# Fitting a nanobody to a fungal ABM domain

A lysine on one helix of the target offers a binder two kinds of chemistry: a hydrocarbon stem to rest against and a positive charge at the tip. It belongs to an ABM domain-containing protein from Sistotremastrum, and the binder here is a nanobody. All structures and outcomes below are computed rather than measured, so real binding may differ.

Target sequence: MSASPKKIGGRFTLVAKIIAKAGKEQDVAKYLNAVRLSAISDKEPNCYTYRVNQFQNTFVIFEEYENPEALKFHSQQPDFQAWSKQIPNLVEGTPEVHFFKEQTSKL

Starting nanobody: QVQLQESGGGLVQAGGSLRLSCAASGTSINDYDSGWYRQAPGKERELVAGITLIIVIKYADSVKGRFTISRDNAKNTVYLQMNSLKPEDTAVYYCAVSDFEITDDPSDAAYWGQGTQVTVSS

Structure prediction before any mutation:
């Protein structure tokens, strides 16, 4: 079970898993790439990492944010909103999301 | 000021359906995690369903497969579609929002509606 961003306190990472519906993989990739390009741009200065990985119809996204407010801001961006509207049409179920505090080198 | 108004409750026979609505004002519903909780007489308030800012959906095990939470941004409204209703679903249903985290702990919610009664007769 993952922690919540508020309980982590400060910078956190997020892993999302998305299963595209059969035949929708290219559409999911297109929308996620638009979200990624917005996230790594100057529009989202407190999103530090946004990496989309794909195998067949499975997508895994690794993200890093300064704080919960940065994730809220990310969710409000036009490209994220456009993606979120398509999720029922393109994705099996809903995205699976887990939050973590990055383990330091001392561990 | 954020305000939440529930509607759609009522009396229904077991096996029936109801659709609850939670209209938000004073903010955009997209700025919050949203959820439905319920409280039966003599029981603690429990999470029924939640939908997060990043479109993760959660359900209590007792309602999974029967209830569906959704949002309509154009109407600034969160819905709970309740199918295959059982007498044990009888409760006051509350809409709630949180800045970022709807959980099974009701104290994490920031704003609450007044509640709407759902009564399921056998």
């Amino acid at each position: 079970m993952s922690a919540s961003p508020k309980k982590i306190g400060g910078r956190f990472t997020l892993v999302a898993k998305i299963i595209a519906k059969a035949g929708k993989e290219q559409d999911v990739a297109k929308y996620l790439n638009a979200v990624r390009l917005s996230a790594i741009s100057d529009k989202e200065p407190n999103c530090y990492t946004y990496r989309v990985n794909q195998f067949q119809n499975t997508f895994v996204i690794f993200e890093e944010y300064e704080n919960p407010e940065a994730l809220k801001f990310h969710s409000q961006q036009p490209d994220f909103q456009a993606w979120s509207k398509q999720i029922p049409n393109l994705v099996e179920g809903t995205p699976e999301v887990h939050f973590f505090k990055e383990q330091t080198s001392k561990l | 000021q954020v305000q939440l108004q529930e509607s759609g409750g009522g009396l229904v026979q077991a096996g029936g359906s109801l659709r609850l609505s939670c209209a938000a004002s004073g903010t955009s519903i997209n700025d919050y995690d949203s959820g439905w909780y319920r409280q039966a007489p003599g029981k603690e308030r429990e999470l029924v369903a939640g939908i997060t800012l990043i479109i993760v959906i959660k359900y209590a095990d007792s309602v999974k497969g029967r209830f569906t939470i959704s949002r309509d941004n154009a109407k600034n409204t969160v819905y709970l579609q309740m199918n295959s209703l059982k007498p044990e679903d009888t409760a006051v249903y509350y809409c709630a929002v949180s800045d970022f985290e709807i959980t099974d702990d009701p104290s994490d919610a920031a704003y609450w509606g007044q509640g709407t009664q759902v009564t399921v007769s056998s």

Each candidate adds mutations to the baseline, the best design so far, and is compared with it. Mutations are always in the binder, whose binding loops are CDR1, CDR2 and CDR3.

## CDR2 and the target's helices and strands

The first candidate is L53S+I55V+F100I. In CDR2, L53 rests on target K72 and I55 on target S84 and I87, while F100 in CDR3 meets target P5 and L71. For this binder, predicted association is disfavored relative to the baseline, which stays. No reliable placement emerges. Shrinking these hydrophobic side chains together may remove too much contact surface.

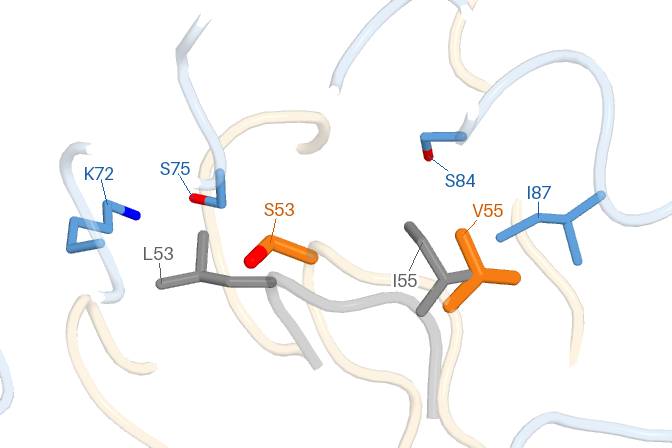
I55V and L53S near target K72, S75, S84 and I87, with old side chains gray, new ones orange and target residues blue. Throughout, dashed lines are the polar contacts of just the one model drawn; the text follows the consensus of the predictions, so the two can differ.

I54L shifts a methyl branch in CDR2, where I54 touches a hydrophobic patch of target L71, F80, V97 and F99. Against the baseline, modelled binding is far stronger, and the mutation is kept. L54 retains L71, F80 and V97 but leaves F99. Binder I55 and I57 gain backbone hydrogen bonds to target T94, and binder V56 reaches target P95, although I57 loses its packing and binder E101 its hydrogen bond to target S4. Leucine branches farther from the backbone than isoleucine, which may let the loop settle more closely.

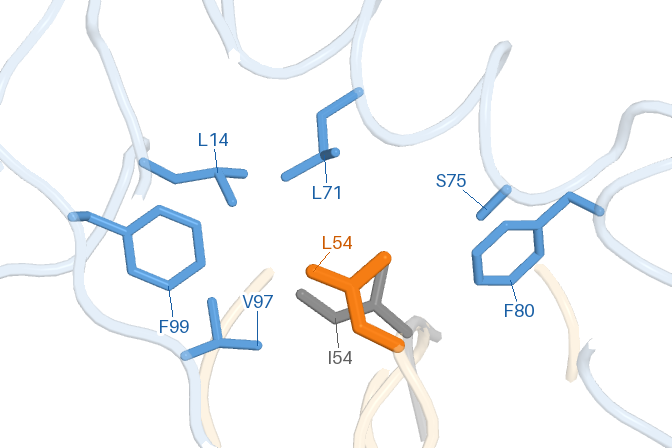
I54L among target L14, L71, S75, F80, V97 and F99.

D31K+I55M changes CDR1's D31, which hydrogen-bonds to target K72 and Q76, and I55, beside target S84, I87 and T94. This is likely a better binder by prediction, and it becomes the baseline. K31 keeps the backbone bond to K72 and lies against Q76, while the longer M55 adds target P88. Elsewhere, binder D99 forms a salt bridge with K72, framework N73 bonds to target Q81, and E101 regains its bond to S4. Methionine's reach or the removal of an acid competing for K72 could explain the gain.

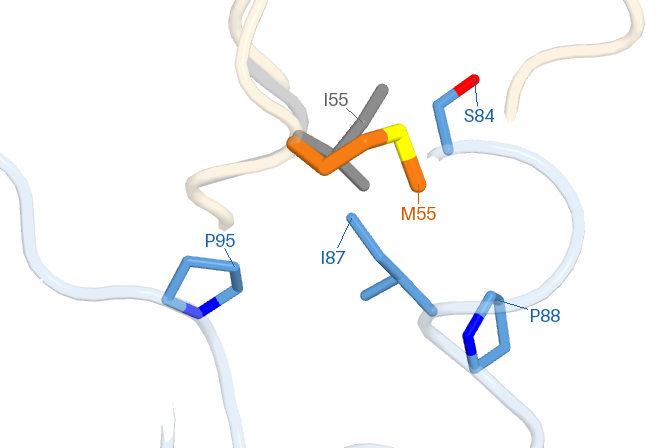
I55M beside target S84, I87, P88 and P95.

K31Y+M55F+F100L revisits those residues, on target K72 and Q76 and around I87, along with F100, now touching target P5, P68, L71 and K72. Predicted affinity drops sharply, and the candidate is set aside. Y31 loses the backbone bond to K72, F55 loses target P88 and T94, and L100 meets only target K6 and P68. Rigid rings may disturb the backbone bonds, and leucine may be too small to replace F100.

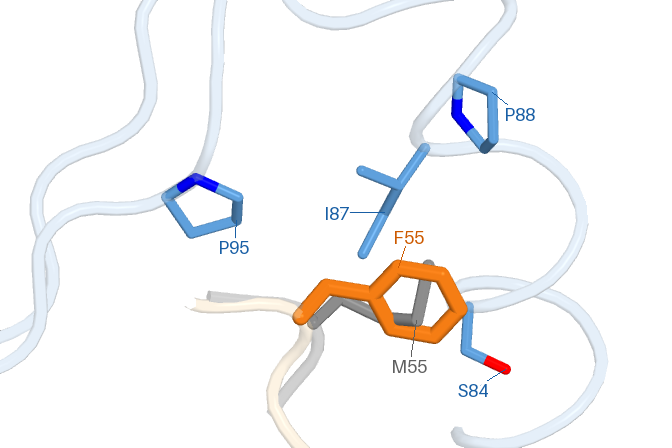
M55F beside target S84, I87, P88 and P95.

N30I+L54Y alters CDR1's N30, which grazes target S75 and Q81, and L54 on the hydrophobic patch. Computed association is strongly disfavored, so the baseline holds. I30 rests on Q81, while Y54 trades target F80 for F99. Tyrosine's bulk and hydroxyl may suit the patch poorly, though N30I could also contribute.

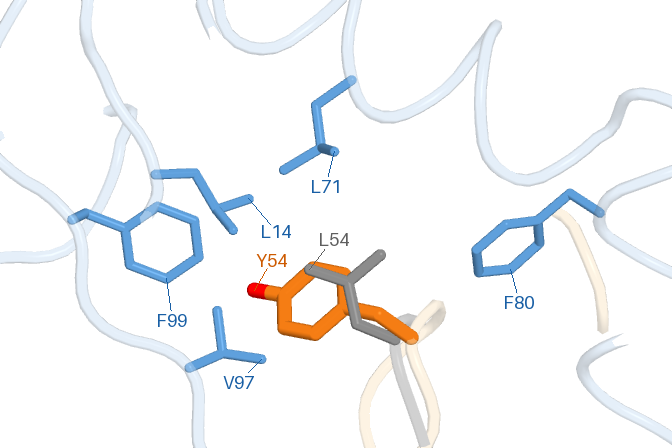
L54Y among target L14, L71, F80, V97 and F99.

L53P replaces a leucine that now only brushes target K72, S75 and F80. Against the baseline, predicted binding is far weaker, and leucine stays. The variant's position on the target is uncertain. Proline restricts the backbone and lacks an amide hydrogen, so it may distort CDR2 even from a position with little contact.

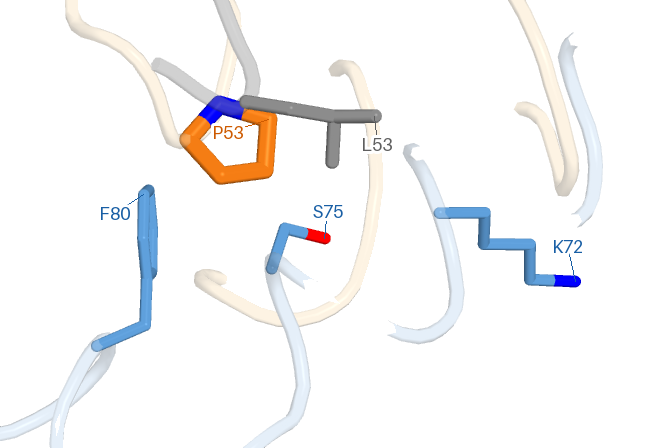
L53P near target K72, S75 and F80.

## The polar rim

I57M+S98A pairs I57, backbone-bonded to target T94, with CDR3's S98, which has no lasting target contact. The prediction points to a better binder, and both mutations enter the baseline. M57 keeps the bond and also leans on T94, while A98 stays out of the interface. Either the added packing or an effect of alanine within the nanobody might help.

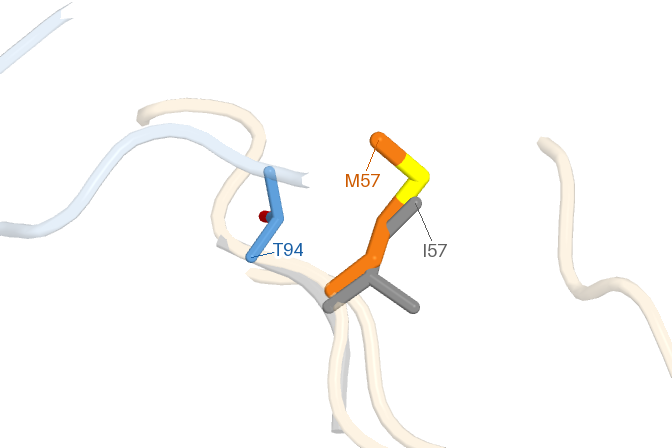
I57M beside target T94.

N30D+S34M+M57I changes N30, in light contact with target S75, Q76 and Q81, and S34, a CDR1 residue outside the interface. It also reverts M57, on target T94. Predicted affinity goes up, and all three mutations are carried forward. D30 makes a backbone hydrogen bond to S75 and both bonds to and rests against Q76. Binder K31 now lies along K72 and Q76 without its backbone bond, and L53 settles on S75. I57 keeps only its backbone bond, and M34 makes no consistent contact. Aspartate, a good hydrogen-bond acceptor for glutamine's amide, plausibly helps, but its effect is not isolated.

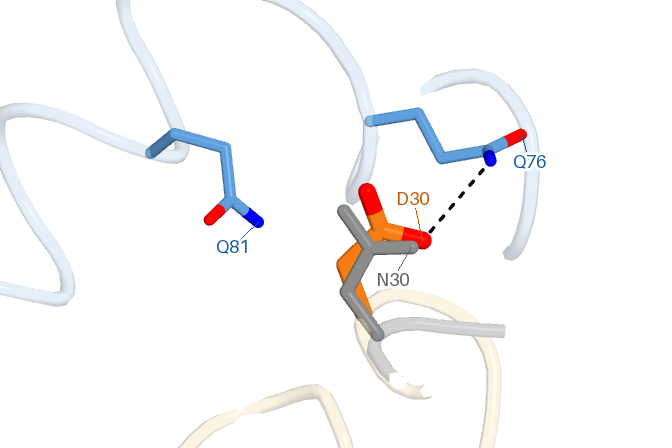
N30D near target Q76 and Q81.

L53Y+D99Y replaces L53, on target K72 and S75, and CDR3's D99, which forms salt bridges with target K6 and K72. For this binder, expected association is strongly disfavored, and neither mutation is kept. No dependable bound structure results. Tyrosine cannot supply a negative charge between the lysines, and the rings may also crowd the site.

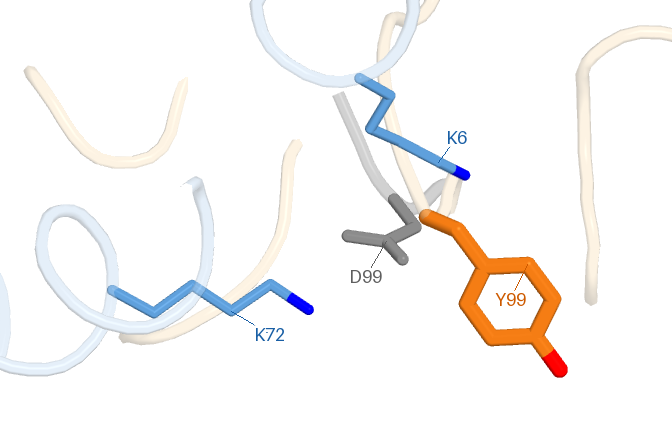
D99Y near target K6 and K72, with the variant laid onto the earlier design's pose.

## The hydrophobic patch and its neighbors

L54T puts a small polar residue where leucine meets target L71, F80 and V97. Modelled binding is weaker than for the baseline, which stands. T54 keeps only L71. Binder L53 shifts from K72 to L71, M55 leaves target P88, and D99 loses a backbone bond to target K6. Threonine seems too short and polar to span the patch.

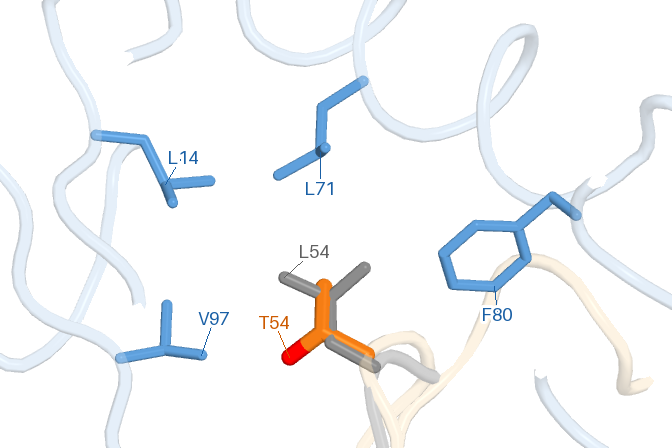
L54T among target L14, L71, F80 and V97.

D30N+L54F neutralizes D30, bonded to target S75 and Q76, and enlarges L54 on the patch. This is predicted to be a much poorer binder and is dropped. N30 loses those bonds, and F54 touches target L71 and F80 but not V97. A new salt bridge from binder E101 to target K7 apparently cannot make up for these losses.

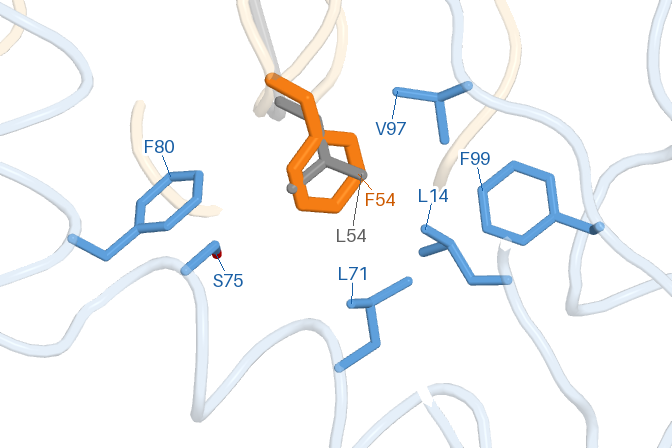
L54F among target L14, L71, S75, F80, V97 and F99.

L54A+F100M changes both residues lying against target L71: L54, also on target F80 and V97, and F100, also on target P5, K6, P68 and K72. Predicted affinity falls steeply, leaving the baseline unchanged. The complex is too uncertain to read contacts from. Alanine probably leaves the patch uncovered, and methionine lacks the ring's broad face.

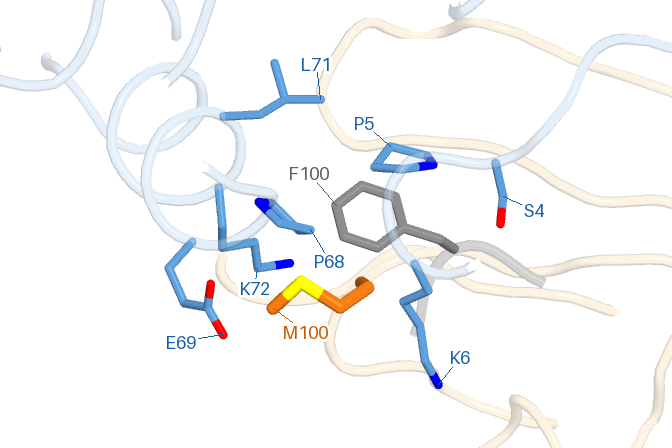
F100M among target S4, P5, K6, P68, E69, L71 and K72.

Y32V+L53I alters CDR1's Y32, which just skims target K72, and L53, on target K72 and S75. Computed association is strongly disfavored relative to the baseline, which is retained. I53 keeps leucine's partners and V32 has no stable contact, yet binder D30 loses its hold on S75 and Q76. Tyrosine may brace CDR1 so that D30 can reach the helix.

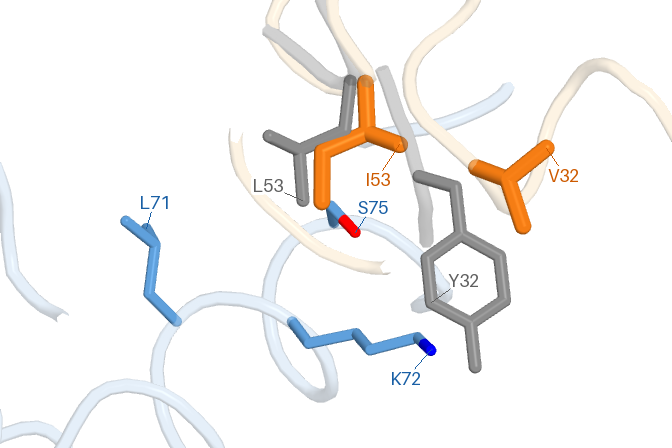
L53I and Y32V near target L71, K72 and S75.

Y32V+L54I makes the same change beside target K72 and returns L54, on the patch, to isoleucine. Against the baseline, predicted binding is far weaker, and the pair is discarded. The nanobody shifts, I54 exchanges target V97 for F99, and D30 again loses its contacts. That repeated loss supports a bracing role for Y32, although isoleucine is already the less favored residue at 54.

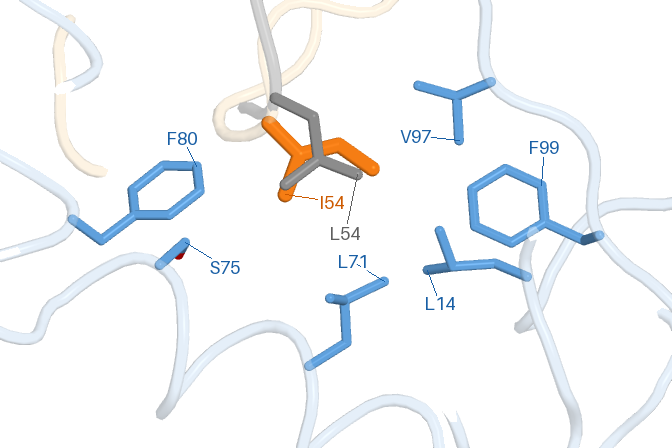
L54I among target L14, L71, S75, F80, V97 and F99.

L54N+F100W swaps the leucine on the patch for an amide and enlarges the ring on target P5, K6, P68, L71 and K72. The expected result is a much poorer binder, so the baseline remains. W100 keeps those partners and adds target S4, but N54 hardly reaches the patch, and binder L53 leaves K72 and S75. A polar amide on a nonpolar surface is a likely cost, while tryptophan's own effect remains unknown.

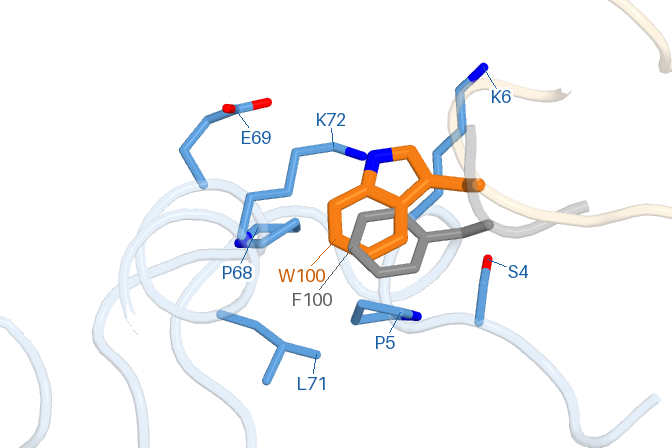
F100W among target S4, P5, K6, P68, E69, L71 and K72.

## CDR1 along the helix

D30I+K31N replaces D30, bonded to target S75 and Q76, and K31, lying along target K72 and Q76. Predicted affinity goes down, and the mutations are not adopted. I30 rests on Q76 and Q81 without hydrogen bonds, and N31 bonds to Q76 but leaves K72. Binder L53 also loses its packing, and D99 its backbone bond to target K6. Asparagine's new bond seems insufficient to replace the earlier arrangement.

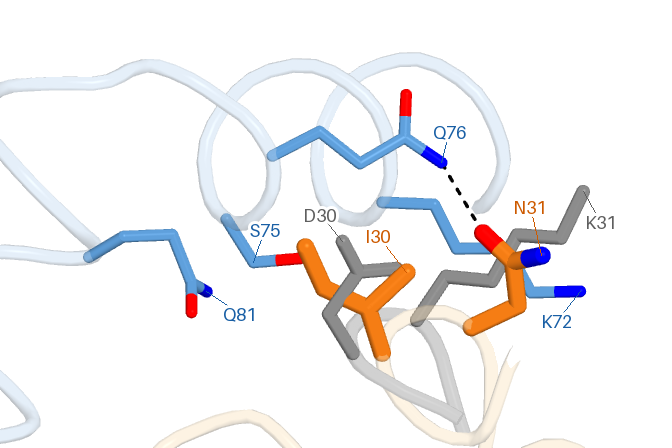
D30I and K31N near target K72, S75, Q76 and Q81.

## The whole interface

The best design carries N30D+D31K+S34M+I54L+I55M+S98A. It is predicted to bind far better than the starting nanobody, with a confidently modelled interface.

Final nanobody: QVQLQESGGGLVQAGGSLRLSCAASGTSIDKYDMGWYRQAPGKERELVAGITLLMVIKYADSVKGRFTISRDNAKNTVYLQMNSLKPEDTAVYYCAVADFEITDDPSDAAYWGQGTQVTVSS

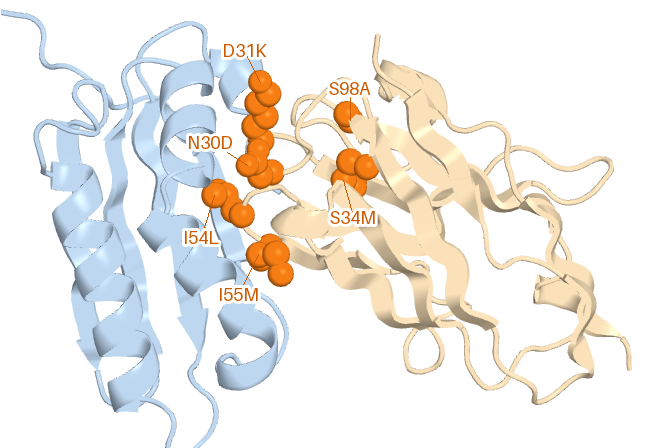
The final complex, with the target pale blue, the binder pale orange and side chains that differ from the start as orange spheres.

The predictions favor a hydrophobic CDR2 with polar contacts around it. The clearest preference is leucine at binder position 54, against target L71, F80 and V97. Beside it, the favored design has L53 on target K72 and S75, a flexible M55 reaching target P88, V56 on target P95 and V97, and backbone bonds from 55 and 57 to target T94.

In the other loops, where the evidence comes from combined mutations, the predictions favor aspartate at 30 for target S75 and Q76, a long lysine at 31, an acid at 99 between target K6 and K72, and an aromatic ring at 100. Contacts do not explain any benefit from M34 or A98.

The predictions argue against proline at 53 and against beta-branched, small, polar or aromatic residues at 54. They also suggest keeping binder Y32, which scarcely meets the target but may hold its neighbors in place.